# Designing a nanobody against a Ruminococcus amidoligase family protein

The target is an amidoligase family protein from Ruminococcus, possibly a single domain of it.

Target sequence: MSSNFDGIKTRKYGIEIEMTGLTRSQAAKAMANVLDGRVEHEGGSYDKYVVTDAKNRKWAVVYDGSINCYNSNGDRASKSYSVEMNSPVLEYEDIPLLQEVVRALRRAGGVTGPRYCAG

Starting nanobody, numbered sequentially along the chain: QVQLQESGGGLVQAGGSLRLSCAASGSDISNSDVGWYRQAPGKQRELVAHSLPNGGTDYADSVKGRFTISRDNAKNTVYLQMNSLKPEDTAVYYCNAFLQTRTGRFEHYWGQGTQVTVSS

Predicted structure:
């Protein structure tokens, strides 16, 4: 019978983070700061950006229609600030890297949770 | 040292036009995200127009069809053509570029702002 700590260390996972406060292009570039990765704009209906990390894994940034932004006048803010980050399949050893990615997104203006947006 | 400098603001009557310029120095904007933002007194700064390196653009709903973002990479300059101006467009307009520094990191750079005032 393996311990819970051993099971956690072998388990794989993926993370989705919804945010506003920056554009999808800015989010991808902020992630590339940490990942030392290439940014590619794939486009499509979700305006997808992909950042390839040093292990050739694909981190994605897409449009998320469930994120609503409103300016101070109550008008709908630009959809450019609707950002969902999808990580690749990650391992326990990737937790510090994921934390750095989240920090980079925050430093570039990323804000989680529903609220009025800057744009 | 990277700097952005806006110009072209001023006082204009409703229905008039202005063209804002944002000149960048110390870094090349040709492969950068660039945008125009505005802030009216007592309000939060909002996106007006955004330009991607590959020519994609986006606009706030309140300015679509009236404002056009463009760039001249040879002059390292971003423009905002503002037509059919309304009093509601009165604000300080800021240029933003998300530029790669000497260390390879992308960071936001902002200009000082230029005032646009639209009288009725």
């Amino acid at each position: 019978m393996s311990s819970n700590f051993d099971g956690i260390k072998t388990r794989k996972y993926g993370i989705e983070i919804e945010m506003t406060g920056l554009t999808r292009s800015q989010a991808a570039k902020a992630m590339a700061n940490v990942l030392d990765g290439r940014v590619e704009h794939e486009g499509g209906s979700y305006d997808k950006y992909v950042v390839t990390d040093a292990k050739n894994r694909k981190w994605a940034v897409v449009y998320d229609g469930s994120i609503n932004c409103y300016n101070s006048n109550g008008d709908r803010a630009s959809k450019s600030y609707s950002v969902e980050m999808n990580s690749p399949v990650l391992e326990y050893e990737d937790i510090p890297l994921l934390q750095e990615v989240v920090r980079a997104l925050r430093r570039a203006g990323g804000v989680t949770g529903p609220r009025y947006c800057a744009g | 040292q990277v700097q952005l400098q806006e110009s072209g603001g001023g006082l204009v009557q409703a229905g008039g036009s202005l063209r804002l310029s944002c000149a960048a120095s110390g870094s090349d904007i040709s492969n950068s995200d660039v945008g125009w933002y505005r802030q009216a007194p007592g309000k939060q700064r909002e996106l007006v127009a955004h330009s991607l390196p590959n020519g994609g653009t986006d606009y706030a709903d309140s300015v679509k069809g009236r404002f056009t973002i463009s760039r001249d990479n040879a002059k390292n300059t971003v423009y905002l053509q503002m037509n059919s101006l309304k009093p509601e467009d009165t604000a300080v307009y800021y240029c933003n570029a998300f530029l790669q520094t000497r260390t390879g990191r992308f960071e936001h750079y902002w200009g000082q702002g230029t005032q646009v005032t639209v009288s009725s």

All structures and binding effects here are computed, and none has been tested by experiment.

## Round 1: D58L and Y59K

How should we rate D58L with Y59K, both in the binder's CDR2? Very harmful to binding, by prediction. Asp58 hydrogen-bonds to Ser78 and Ser80 in a target loop, while Tyr59 only grazes Ser78. Leucine cannot make those side-chain bonds, but the variant yields no reliable model of the complex, so we cannot blame either replacement alone.

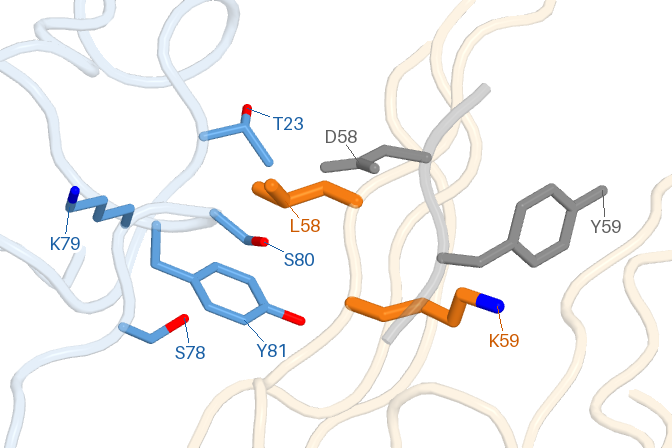
D58L and Y59K near target Ser78, Ser80 and Tyr81, with old side chains gray, new ones orange and target residues blue. Here and below, any dashes link polar atoms that lie close in one sampled model; the text follows the consensus of the predictions, so the two can differ.

## Round 2: L52W and F106Q

After L52W in CDR2 and F106Q in CDR3, does the binder hold the target more or less avidly? Far less, the prediction says. Leu52 lightly touches target Ser25, His41 and Tyr49. Phe106 rests against target Lys29 and makes a backbone hydrogen bond to Asn33. No convincing pose emerges. Tryptophan may be too bulky, or glutamine a poor partner for the lysine's hydrocarbon stem.

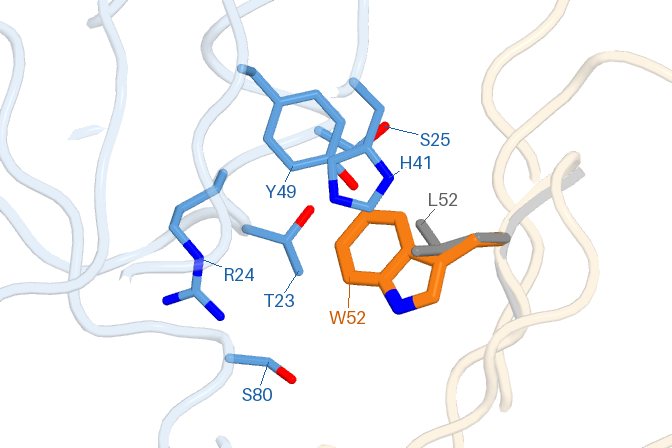
L52W, overlaid on the earlier pose, near target Ser25, His41 and Tyr49.

## Round 3: N31L

If we make N31L in CDR1, do we lose affinity? Yes, predicted affinity falls. Asparagine and leucine both just brush target Lys29, so the contacts do not explain the loss. The starting design remains the current lead.

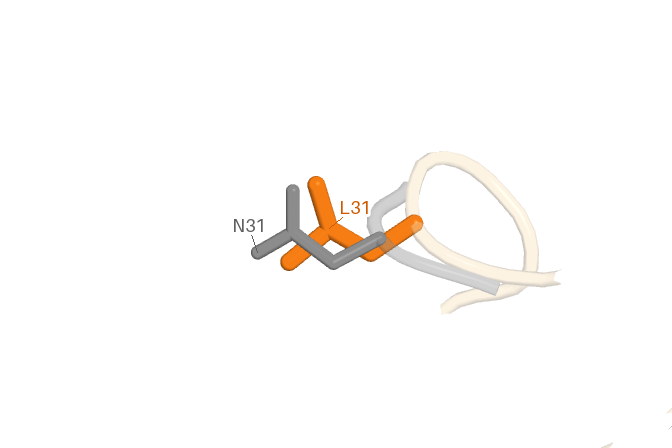
N31L, with no target residue close enough to draw.

## Round 4: V34A and H108N

Do we keep or cut V34A in CDR1 with H108N in CDR3? Cut; modeled binding worsens. Val34 has no stable contact with the target. His108 lies against the target's helical residues Gln26 and Ala108, hydrogen-bonding to the alanine's backbone. The smaller asparagine might fail to fill that role, but the pose is uncertain and the two replacements are not separated.

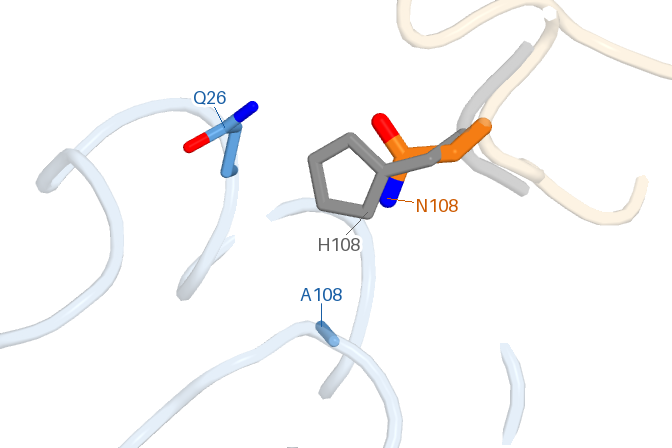
H108N beside target Gln26 and Ala108.

## Round 5: Y59K and R102S

How does Y59K rate when paired with R102S in CDR3? Beneficial, according to the prediction. Lys59 gives up the tyrosine's faint touch on target Ser78, and neither arginine nor serine at 102 steadily meets the target. The contacts leave the gain unexplained, though we learn that Lys59 can be tolerated. Both replacements enter the current lead.

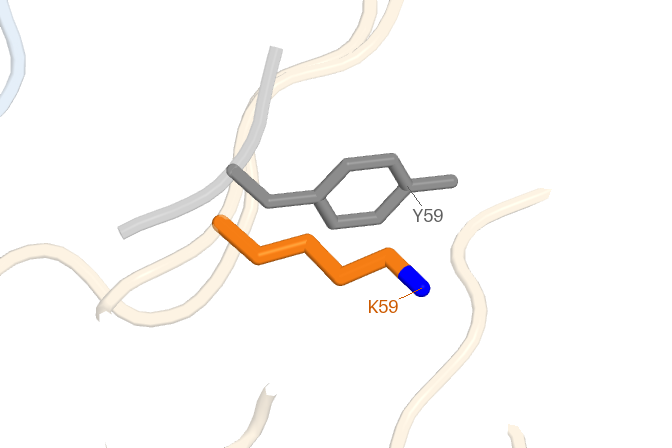
Y59K, with no target residue near enough to show.

## Round 6: N96L

With N96L at the base of CDR3, is binding more or less avid? Much less, in the model. Asn96 only skims target Gln26, and leucine loses even that. Binder Leu52 gains contact with target Thr23, but Phe98 and His108 lose their packing and hydrogen bond, respectively, to target Ala108. Binder Tyr37 also loses its bond to target Tyr81. Asn96 may help position the residues around it.

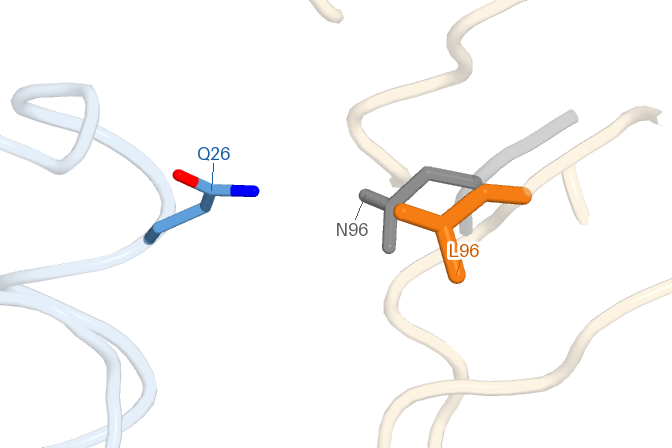
N96L next to target Gln26.

## Round 7: N96Q and R105G

Do N96Q and R105G, both in CDR3, cost us affinity? Yes, predicted affinity drops steeply. Glutamine lengthens the side chain near target Gln26. Glycine removes the arginine that leans on target Asn33, and it makes the backbone more flexible. Either could unsettle the loop, but there is no dependable pose to examine.

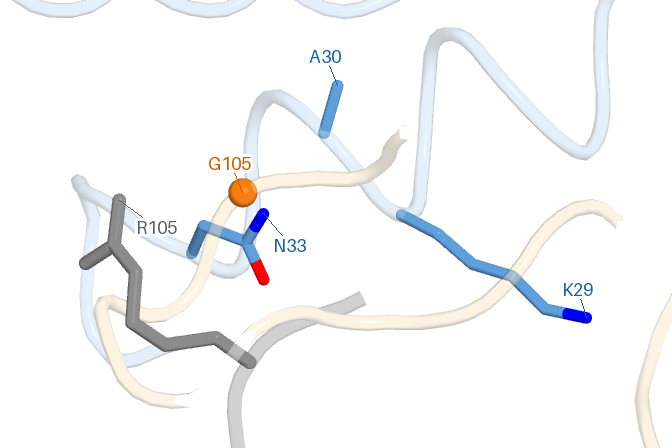
R105G, overlaid on the earlier pose, near target Lys29, Ala30 and Asn33.

## Round 8: G104E

What is the call on G104E in CDR3, keep or cut? Cut; computed binding weakens. Either residue makes only glancing contact with target Asn33. Elsewhere, binder Lys43 gains a hydrogen bond to target Asn73 and His108 meets Gln26, but CDR1 loses hydrogen bonds to target Lys29 and Thr23, along with packing against Gln26. Perhaps glycine permits a loop shape that seats the binder better.

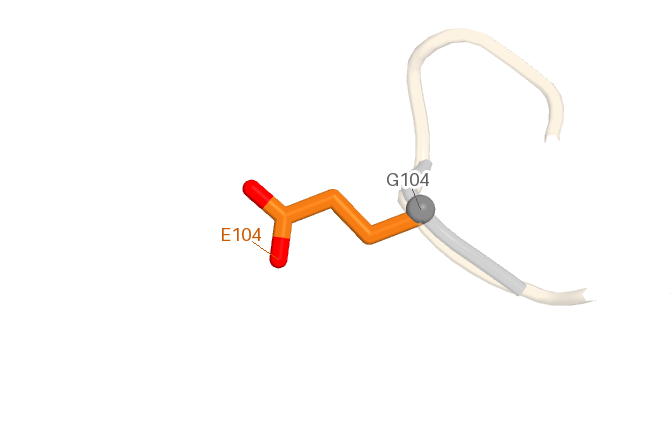
G104E, with no target residue within drawing range.

## Round 9: R105E

How should we rate R105E in CDR3? Strongly harmful, the modeling suggests. Arg105 sits close to the target's Arg107, so reversing its charge looks attractive on paper. Yet no trustworthy pose forms with glutamate. Arginine's contact with target Asn33, or its effect on the loop, may matter more than the repulsion.

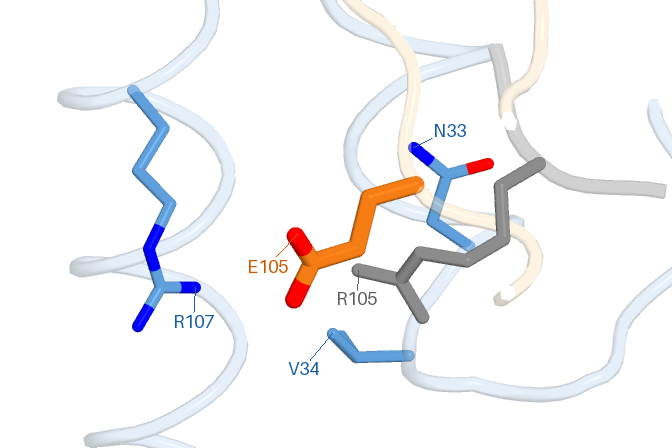
R105E, overlaid on the earlier pose, near target Asn33, Val34 and Arg107.

## Round 10: V34A

After V34A alone, does the binder hold on more or less avidly? More avidly, by prediction. Neither side chain at this CDR1 position has a lasting target contact, but binder His50 now nestles against target Tyr81, and Leu52 against Thr23. The smaller residue may let CDR2 settle closer. This shifts suspicion in round 4 toward H108N, although the background differed. Ala34 joins the current lead.

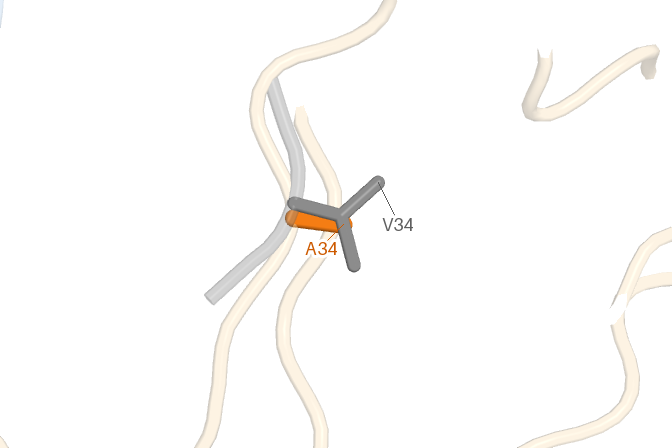
V34A, with no target residue close enough to appear.

## Round 11: N54E

If we make N54E in CDR2, does affinity suffer? Yes, predicted affinity falls sharply. Asn54 grazes target His41 and Asp47, whereas glutamate grazes His41 and Tyr49. Binder Asp33 gains a salt bridge to target Lys29, but hydrogen bonds to Lys29, Thr23 and Tyr81 disappear. A negative charge is plausibly unwelcome near the target's Asp47.

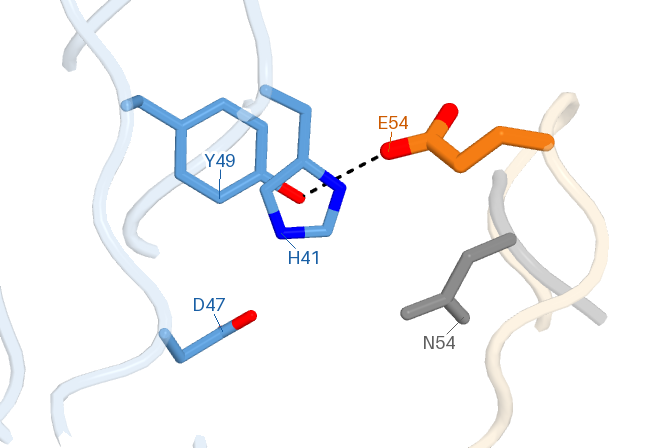
N54E among target His41, Asp47 and Tyr49.

## Round 12: F98W

Should we keep or cut F98W in CDR3? Cut; modeled binding is far worse. Tryptophan covers the same helical patch as phenylalanine: target Gln26, Lys29, Ala30 and Ala108. Binder Asp33 gains its salt bridge to Lys29, but Tyr37 and His50 lose interactions with target Tyr81, and Asp58 its bond to Ser80. The larger ring may tilt the binder away from that loop.

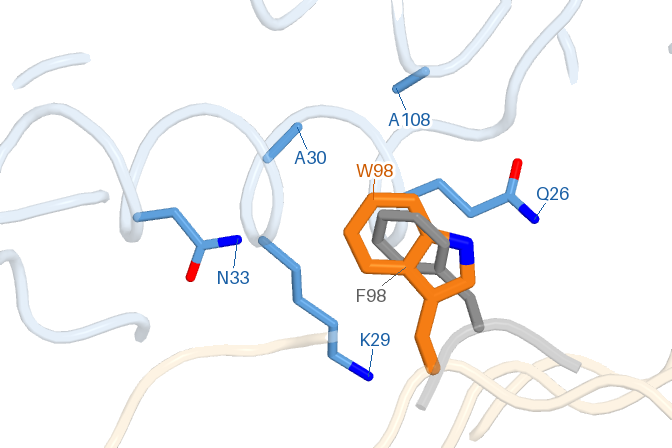
F98W against target Gln26, Lys29, Ala30 and Ala108.

## Round 13: F98G and G104R

How do F98G and G104R, both in CDR3, rate together? Severely harmful, as computed. One strips the ring from the target patch around Gln26 and Lys29, and the other puts a long, charged side chain near target Asn33. The complex cannot be modeled with confidence. Both positions have already resisted replacement, so either could be responsible.

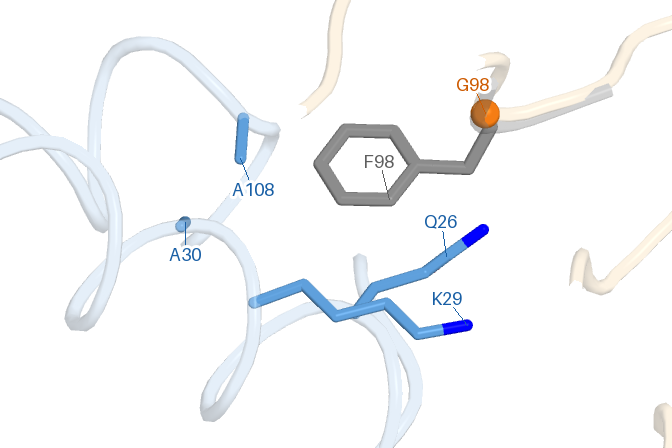
F98G, overlaid on the earlier pose, near target Gln26, Lys29, Ala30 and Ala108.

## Round 14: D33L and F98L

Is binding more or less avid after D33L in CDR1 and F98L in CDR3? Far less, we predict. In the current lead, Asp33 hydrogen-bonds to target Thr23 and Ser25, which a leucine side chain cannot do. Leucine at 98 stays hydrophobic but lacks the flat ring that covers the target's helical patch. Without a credible pose, we cannot apportion the loss.

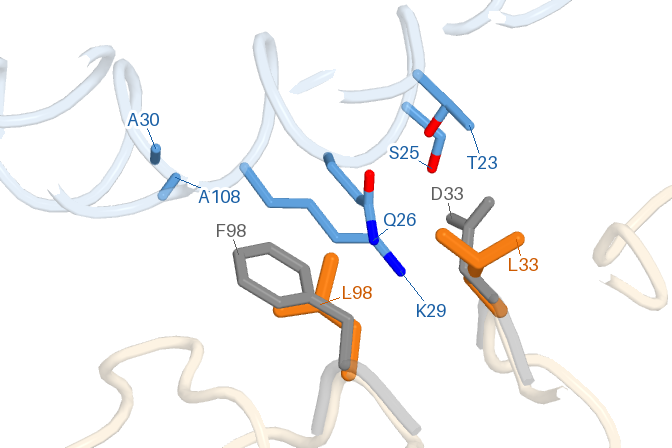
D33L and F98L near target Thr23, Ser25, Gln26 and Lys29.

## Round 15: D28T and H108D

Do we lose affinity with D28T in CDR1 and H108D in CDR3? Yes, the predicted loss is large. Position 28 stays off the interface, while Asp108 gives up the histidine's hydrogen bond and packing with target Ala108. The pose shifts: binder Leu47 leaves target Tyr81 for Asn71 and Asn73, and Tyr37 loses its bond to Tyr81. Losing the histidine is the likelier cause, though it is not tested alone.

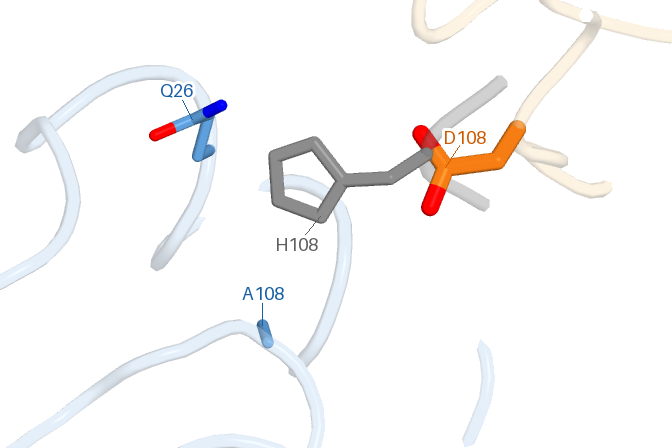
H108D near target Gln26 and Ala108.

## Round 16: R105I and F106V

Keep or cut R105I with F106V in CDR3? Cut; computed binding is much poorer. In the current lead, both positions hydrogen-bond with target Asn33, and the Phe106 ring lies along target Lys29. The variant finds no reliable pose. These shorter, branched side chains may lack the reach or distort the loop.

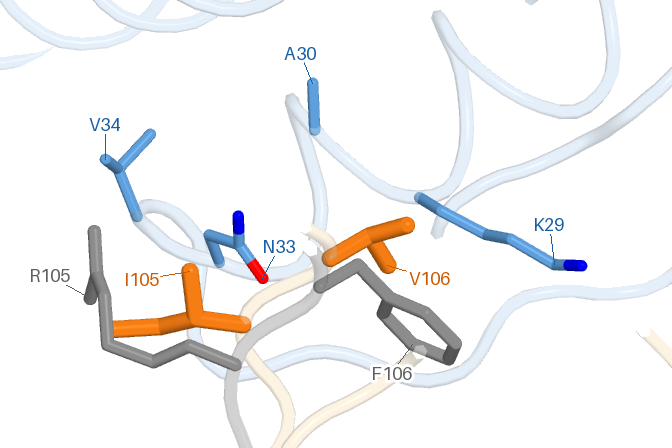
R105I and F106V, overlaid on the earlier pose, near target Lys29 and Asn33.

## Round 17: N54Y and D58L

How should we rate N54Y with D58L, both in CDR2? Beneficial, the prediction says. Where asparagine only brushed the target, Tyr54 rests against His41 and hydrogen-bonds to Asp47, as suits a neutral ring with a hydroxyl. Leu58 trades the aspartate's bonds to target Ser78 and Ser80 for packing against Thr23 and Tyr81, plus a backbone bond to Tyr81.

Binder Asp33 and Lys43 gain salt bridges to target Lys29 and Asp75, respectively, although Tyr37 loses its bond to Tyr81 and Asn31 its bond to Lys29. Both replacements enter the current lead and share the credit. Leu58 and Lys59, which fared badly together in round 1, now coexist, so their effect apparently depends on the surrounding sequence.

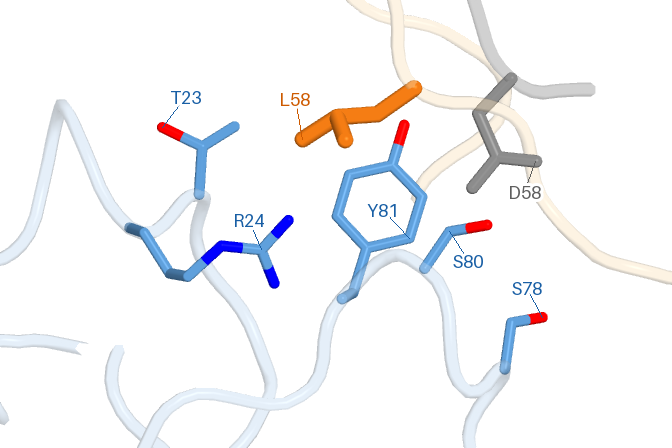
D58L near target Thr23, Ser78, Ser80 and Tyr81.

## The resulting design

The best design carries V34A, N54Y, D58L, Y59K and R102S. It is predicted to bind far better than the starting nanobody, with a confidently modeled interface.

Final sequence: QVQLQESGGGLVQAGGSLRLSCAASGSDISNSDAGWYRQAPGKQRELVAHSLPYGGTLKADSVKGRFTISRDNAKNTVYLQMNSLKPEDTAVYYCNAFLQTSTGRFEHYWGQGTQVTVSS

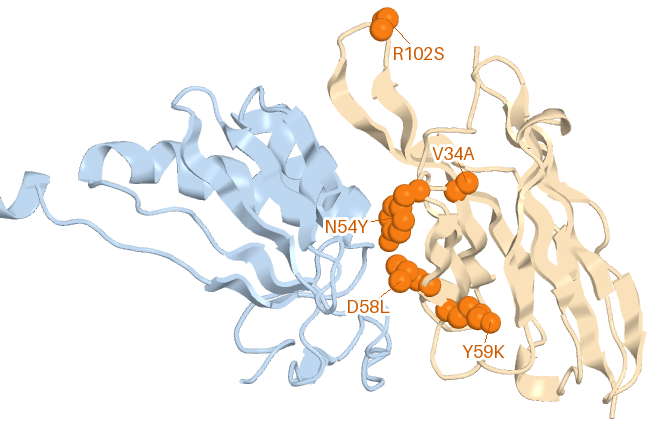
The final complex, with the target pale blue, the binder pale orange and the side chains that differ from the start as orange spheres.

## What does this target want from a binder?

On the target's helices, the predictions favor the original CDR3 contacts: Phe98 against Gln26 and Lys29, Arg105 at Asn33, Phe106 along Lys29, and His108 at Ala108. They also favor the binder's acidic Asp33, which bonds to target Thr23 and Ser25 and pairs with Lys29. The evidence for 33, 106 and 108 comes from contacts and paired replacements only.

Around the target's Tyr81, the favored design offers hydrophobic and aromatic packing from Leu47, His50 and Leu58, reinforced by backbone hydrogen bonds. Its Tyr54 supplies a ring for target His41 and a hydrogen-bond donor for Asp47, while framework Lys43 supplies a positive charge for target Asp75. A small alanine at binder position 34 seems to help indirectly.

The predictions discourage glutamate at binder positions 54, 104 and 105, a larger ring at 98, and leucine at 31 or 96. Even residues that hardly touch the target can matter, probably by positioning those that do.